Q: The target is an endonuclease from Actinomycetota, possibly just one domain. What chemical problem does its site pose?

A: It mixes arginines, acidic side chains and small nonpolar patches across helices and loops, so a binder must accommodate both charges at close quarters. Every structure and binding outcome here is a prediction, unsupported by measured affinities.

Q: The target sequence is: MAEILARDGAECIWCRRPIDVGLVEATTEHLVPRIKGGPSIIENEVAACRRCNGQRGHVTPAEWIDECERRGWEPNRTAVIAALRRLETAFAERGGMRRIRPYVASQLRRLTKHERKN

The starting minibinder, our first parent sequence, is: NIIIIMIIIEELKRRIQQLDDRMERNAARHRRGSKDGSMSPRELQALIAEQREIWREQRALIFEAARLLAQ

The predicted pose of the binder on its target:
């Protein structure tokens, strides 16, 4: 947890509530869900509050960001994009993870196109 | 006075929970209204605007409570 907070900041990546102050329960969440082939490596882990972790389930990062915006929140899109790019780097350096490479590429394409919707 | 500070923190926690409950109810309203067509696009956007203001208020209360706890 501490490593993720130092990397991404001390807020839920989705709802942006502070999670380092003992008022909101924090979790470590797989950005690409394990059931979708998401690896248990730090590059695939983000800090999310218990509520967001539970409510997101297994939806894609881009789909969950859309839901967060419908709820009026301001999800940390920059941190999500950075995490997906770190996964791409991990693919290149370590090999493997072939099942999730199209998943990550698709999510990056979708998230980097959101600029036309701002 | 620490007793007064603790009373303030507990009041902030109650307000934070009330805002959380309200956001959850509004999210359910948005899902139902969008799904069954009972809310117009204008009504859905107004609900999202209300959600954003509730969200901003809750975050402000959480930061205030955290500041008092750090004292």
């Amino acid at each position: 947890m501490a490593e993720i907070l130092a990397r991404d900041g001390a807020e839920c990546i989705w709802c942006r509530r502070p999670i380092d102050v003992g008022l909101v329960e924090a979790t470590t969440e797989h950005l690409v869900p394990r059931i979708k082939g998401g690896p248990s490596i730090i590059e695939n882990e983000v800090a999310a509050c218990r509520r967001c972790n539970g409510q997101r389930g297994h939806v894609t990062p881009a789909e969950w960001i859309d839901e967060c915006e419908r709820r009026g929140w301001e999800p940390n899109r920059t941190a999500v994009i950075a995490a997906l790019r770190r996964l791409e780097t991990a693919f290149a350096e370590r090999g493997g993870m072939r099942r999730i490479r199209p998943y990550v590429a698709s999510q990056l394409r979708r998230l980097t196109k959101h600029e036309r919707k701002n | 006075n620490i007793i007064i500070i603790m009373i303030i923190i507990e009041e902030l926690k109650r307000r934070i929970q009330q805002l959380d409950d309200r956001m959850e109810r509004n999210a359910a309203r948005h899902r139902r209204g969008s799904k069954d067509g009972s809310m117009s696009p204008r009504e859905l956007q107004a609900l999202i605007a209300e959600q954003r203001e509730i969200w901003r208020e809750q975050r402000a209360l959480i930061f205030e409570a955290a500041r008092l706890l750090a004292q």

What does changing the binder's tryptophan 55 to tyrosine do?

A: Trp55, on helix 2, hydrogen-bonds to the target's Cys15 backbone and packs against its Arg16, Trp73 and Glu74. The design is level with the parent by the score, so the parent stays. Tyrosine keeps the hydrogen bond and trades Arg16 for Gly72, suggesting either ring fits.

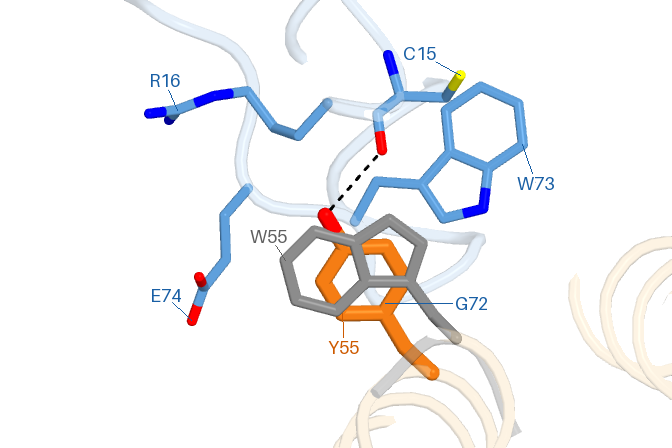
Tryptophan 55 to tyrosine near target Cys15, Trp73 and Glu74, with the old side chain gray, the new orange and target residues blue. The close-ups each come from a single predicted structure, whose polar contacts are dashed; only those that persist from model to model count as bonds in the text.

Q: What about aspartate 20 to threonine, arginine 31 to glutamate and alanine 66 to valine?

A: On helix 1, the binder's Asp20 forms salt bridges with target Arg17 and Arg51, and Arg31 lies near target Arg71. Ala66, on helix 2, touches target Val21. This is a poorer predicted binder, with no reliable placement. Losing the aspartate's bridges may contribute.

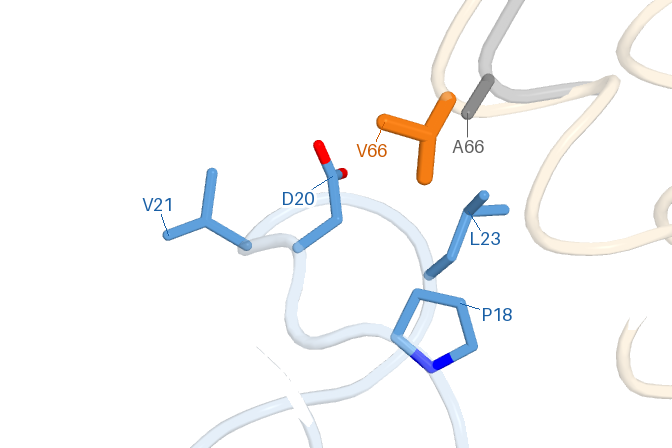
Alanine 66 to valine near target Val21.

Q: Arginine 52 to glutamate, glutamine 58 to leucine and arginine 59 to proline?

A: Along helix 2, Arg52 pairs with target Glu74, Gln58 grazes target Arg17, and Arg59 binds target Glu11 and the Arg16 backbone. The design is far inferior by the score, its position uncertain. Glutamate could repel Glu74, and proline tends to break helices.

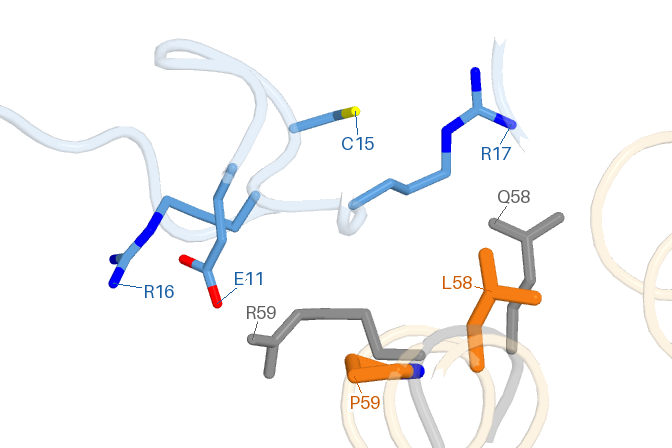
Arginine 59 to proline and glutamine 58 to leucine, overlaid on the parent's pose near target Glu11, Arg16 and Arg17.

Q: Isoleucine 48 to leucine, arginine 52 to asparagine and isoleucine 62 to arginine?

A: Also on helix 2, Ile48 rests on target Arg70 and Ile62 on target Arg17 and Pro18; Arg52 meets target Gly72 and Glu74. A much poorer predicted binder results, without a dependable pose. Possibly asparagine reaches too little, or the new arginine repels Arg17.

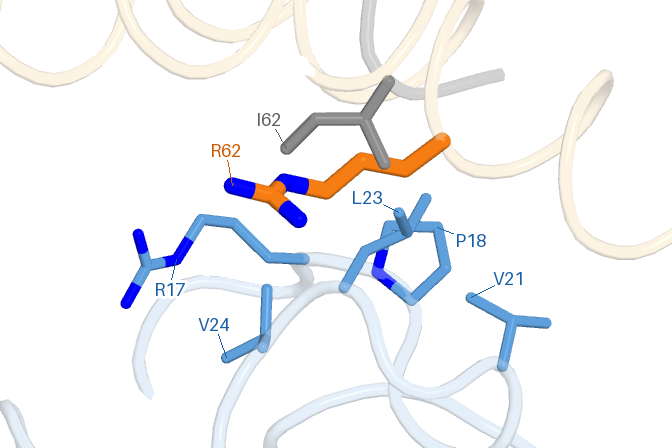
Isoleucine 62 to arginine near target Arg17 and Pro18.

Q: Isoleucine 48 to phenylalanine with arginine 59 to tyrosine?

A: Ile48 contacts target Arg70, while Arg59 engages target Glu11 and Arg16. By the score this is inferior, and its docking is unclear. Tyrosine cannot replace the salt bridge, though phenylalanine's bulk might also matter.

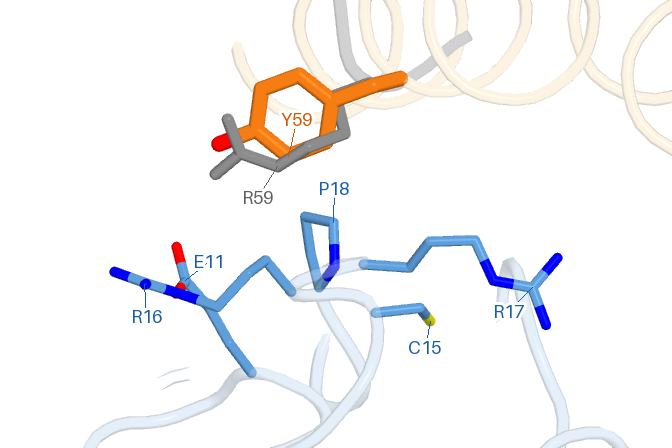
Arginine 59 to tyrosine near target Glu11 and Arg16.

Q: And isoleucine 48 to threonine?

A: Isoleucine only packs against target Arg70. The design is a better predicted binder and becomes the parent sequence. Threonine retains the packing and hydrogen-bonds to Arg70's backbone, which probably explains this single mutation's benefit.

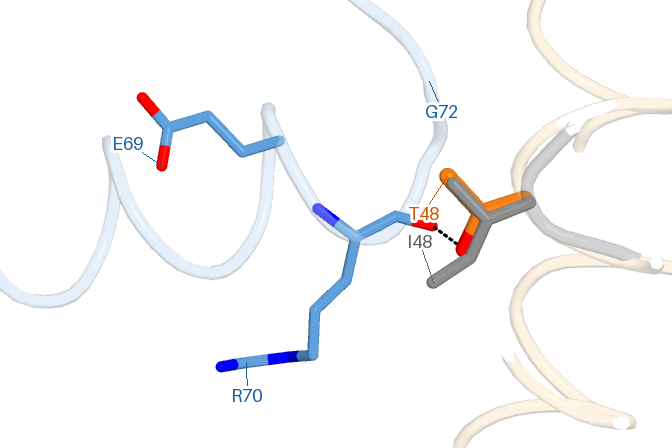
Isoleucine 48 to threonine beside target Arg70.

Q: Alanine 27 to glutamate, arginine 52 to aspartate and leucine 69 to lysine?

A: Ala27, on helix 1, touches target Arg71; Arg52 bridges to target Glu74; Leu69, late in helix 2, covers target Leu23. This combination is far inferior by the score and has no trustworthy pose. Aspartate facing Glu74 is one suspect.

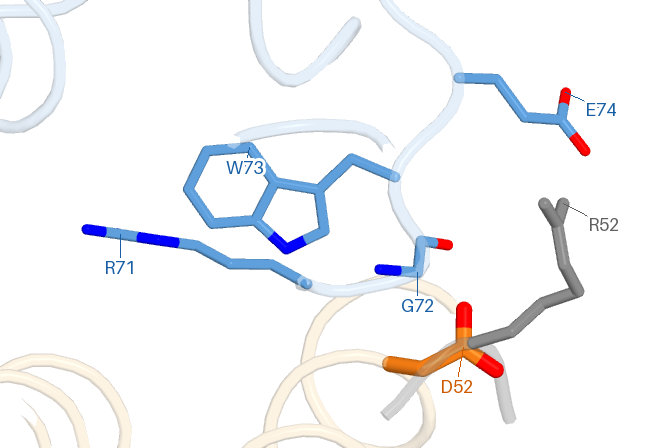
Arginine 52 to aspartate near target Gly72 and Glu74.

Q: Glutamine 45 to aspartate with phenylalanine 63 to arginine?

A: On helix 2, Gln45 makes no lasting target contact, and Phe63 lies against target Pro18. The pair is superior by the score, and both carry forward. Arg63 forms a salt bridge with target Glu11, the likelier cause because Asp45 remains unengaged.

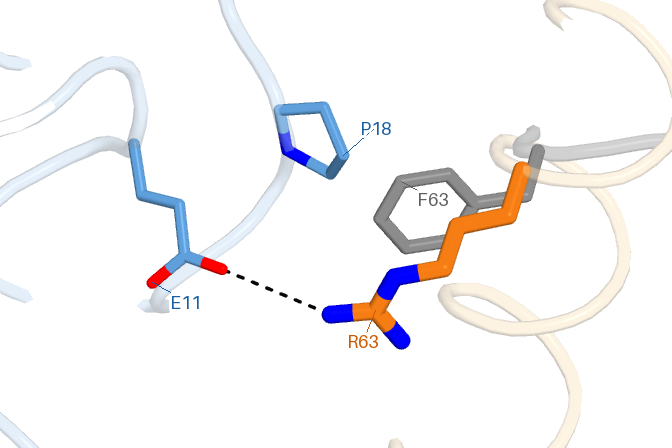
Phenylalanine 63 to arginine near target Glu11 and Pro18.

Q: Arginine 56 to glutamine with arginine 63 to glutamate?

A: Arg56, on helix 2, has no steady partner on the target; Arg63 has Glu11. The design is a far poorer predicted binder. Neither new residue holds a target contact, and reversing the charge beside Glu11 plausibly turns attraction into repulsion.

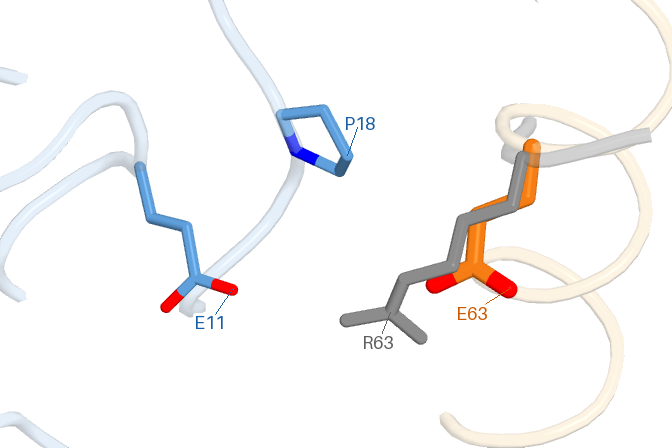
Arginine 63 to glutamate near target Glu11.

Q: Glutamine 51 to asparagine with leucine 69 to alanine?

A: Gln51, on helix 2, leans on target Arg71, and Leu69 on target Leu23. Together they give a better predicted binder, the new parent. Ala69 loses its contact, but Asn51 hydrogen-bonds to Arg71's backbone, and binder Arg52 to target Trp73's. The shorter amide may fit this backbone more closely.

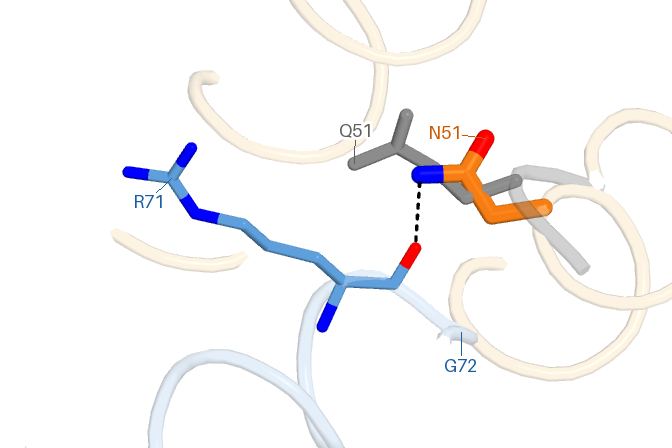
Glutamine 51 to asparagine beside target Arg71 and Gly72.

Q: Arginine 59 to glutamine with isoleucine 62 to glycine?

A: Arg59 holds target Glu11 and Arg16; Ile62 packs against target Arg17 and Pro18. The score rates this design inferior. Glutamine preserves the Arg16 backbone bond but loses the salt bridge, while glycine scarcely reaches Pro18. Either loss could be responsible.

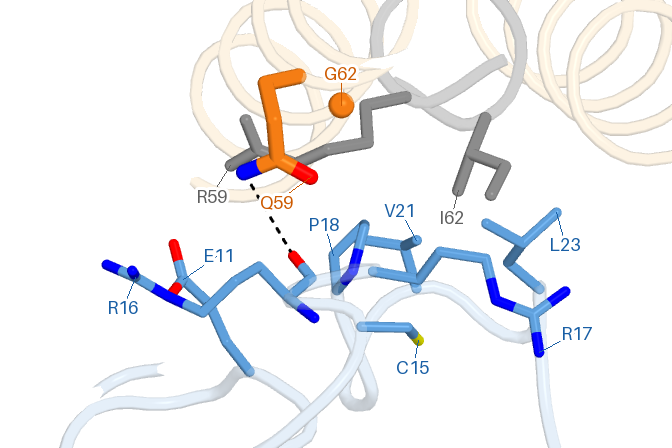
Arginine 59 to glutamine and isoleucine 62 to glycine near target Glu11, Arg16 and Pro18.

Q: Histidine 30 to aspartate with arginine 63 to isoleucine?

A: His30, on helix 1, rests on target Arg70; Arg63 contacts target Glu11 and Pro18. This is a much poorer predicted binder. Asp30 finds no partner, Ile63 merely brushes Pro18, and helix 1 loses salt bridges to target Glu67 and Arg71. Losing the Glu11 bridge again may matter too.

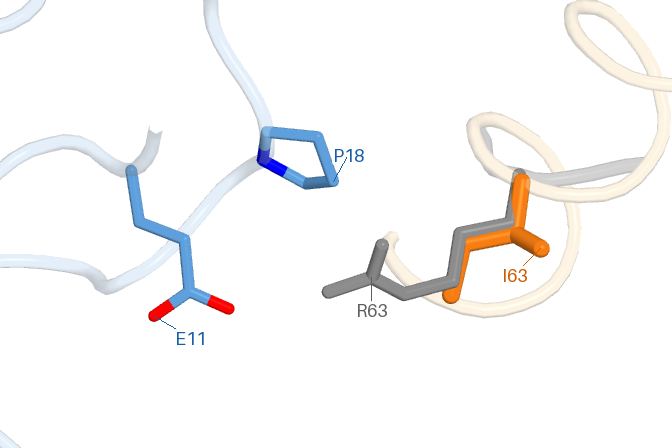
Arginine 63 to isoleucine near target Glu11 and Pro18.

Q: Histidine 30 to arginine, alanine 66 to isoleucine and alanine 69 to lysine?

A: His30 touches target Arg70, Ala66 touches target Val21, and Ala69 has no stable contact. The design is superior by the score and replaces the parent. Arg30 packs on Arg70 despite their like charges. Ile66 packs on the target's Asp20, while Lys69 forms a salt bridge with it and hydrogen-bonds to Val21's backbone. Gripping this loop probably helps, and suggests lysine was not the problem when it appeared alongside Asp52.

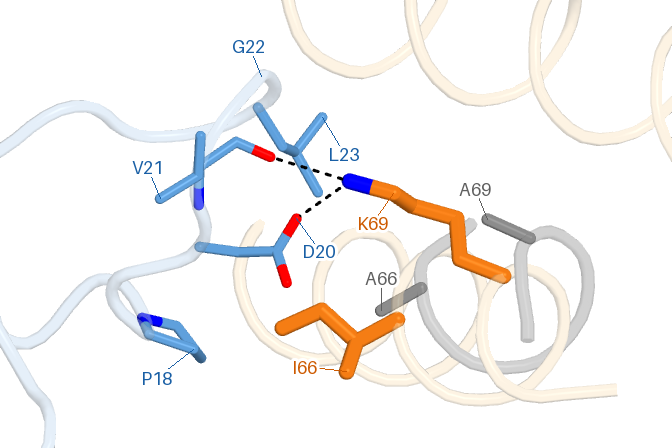
Alanine 66 to isoleucine and alanine 69 to lysine near target Asp20 and Val21.

Q: Arginine 30 to threonine with arginine 52 to isoleucine?

A: Arg30 lies against target Arg70, and Arg52 hydrogen-bonds to the backbone of target Gly72 and Trp73. The outcome is a far poorer predicted binder. Thr30 loses contact; Ile52 still touches Gly72, but its side chain cannot make those bonds, a likely cost.

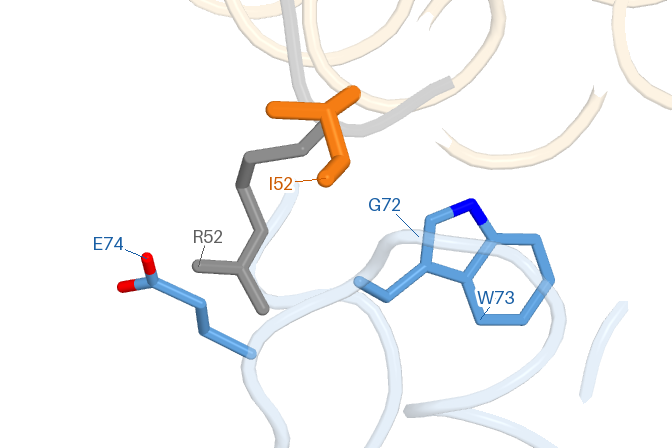
Arginine 52 to isoleucine near target Gly72 and Trp73.

Q: Asparagine 51 to glutamine with glutamate 64 to glutamine?

A: Asn51 bonds to target Arg71's backbone; Glu64, on helix 2, has no persistent target contact. By the score, the design is inferior. Gln64 stays unengaged, and Gln51 packs without the hydrogen bond, suggesting that the amide's length matters.

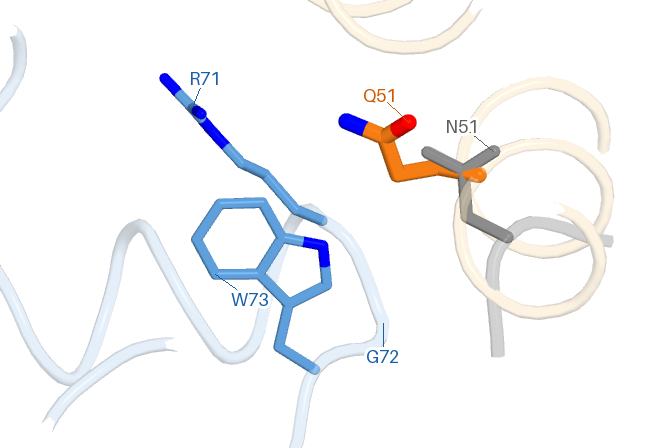
Asparagine 51 to glutamine beside target Arg71.

Q: Asparagine 51 to isoleucine with arginine 52 to methionine?

A: Between them, Asn51 and Arg52 hydrogen-bond to the backbone of target Arg71, Gly72 and Trp73. This design is far inferior by the score. Both replacements still pack but lose those bonds, so nonpolar contact alone seems insufficient here.

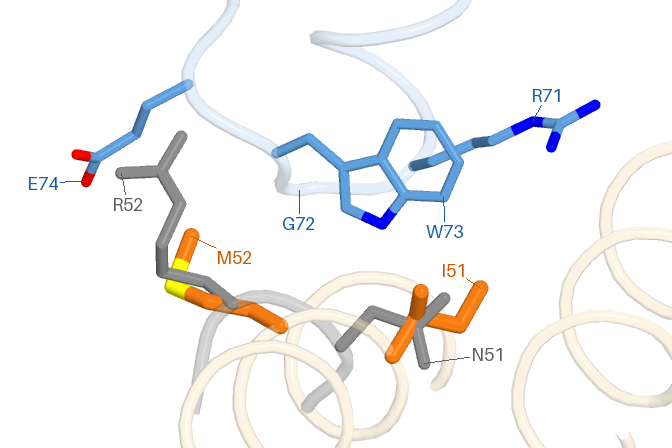
Arginine 52 to methionine and asparagine 51 to isoleucine near target Arg71, Gly72 and Trp73.

Q: Which design comes out best overall?

A: The one carrying Arg30, Asp45, Thr48, Asn51, Arg63, Ile66 and Lys69. It is a far better predicted binder than the start, with a confidently modelled interface.

Its sequence is: NIIIIMIIIEELKRRIQQLDDRMERNAARRRRGSKDGSMSPRELDALTAENREIWREQRALIREAIRLKAQ

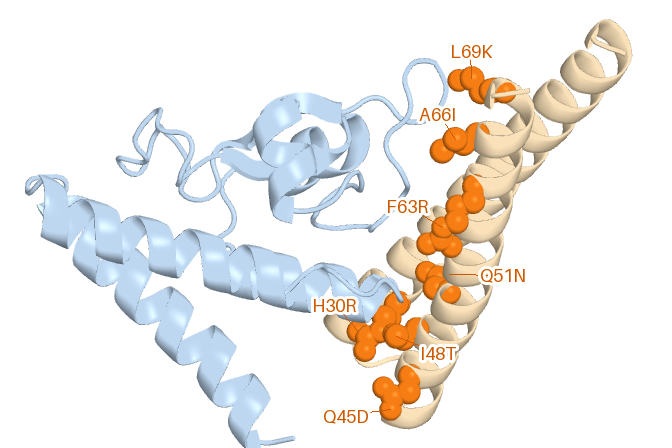
The final complex, with the target pale blue, the binder pale orange and side chains that differ from the start as orange spheres.

Q: What does this target want from a binder?

A: The predictions favor hydrogen bonds to the target backbone from Arg70 to Trp73, supplied by binder Thr48, Asn51 and Arg52, with tryptophan or tyrosine at 55. They also favor matched charges: binder Arg59 and Arg63 against target Glu11, Lys69 against target Asp20, and binder Asp20 and Glu24 against the target's arginines. Isoleucines at 62 and 66 provide packing, as does Arg30.

They disfavor acids at binder positions 52 and 63, purely nonpolar side chains at 51 and 52, losing the charge at 59, and proline or glycine within helix 2. These cautions are inferences, since all come from mutations made in combination.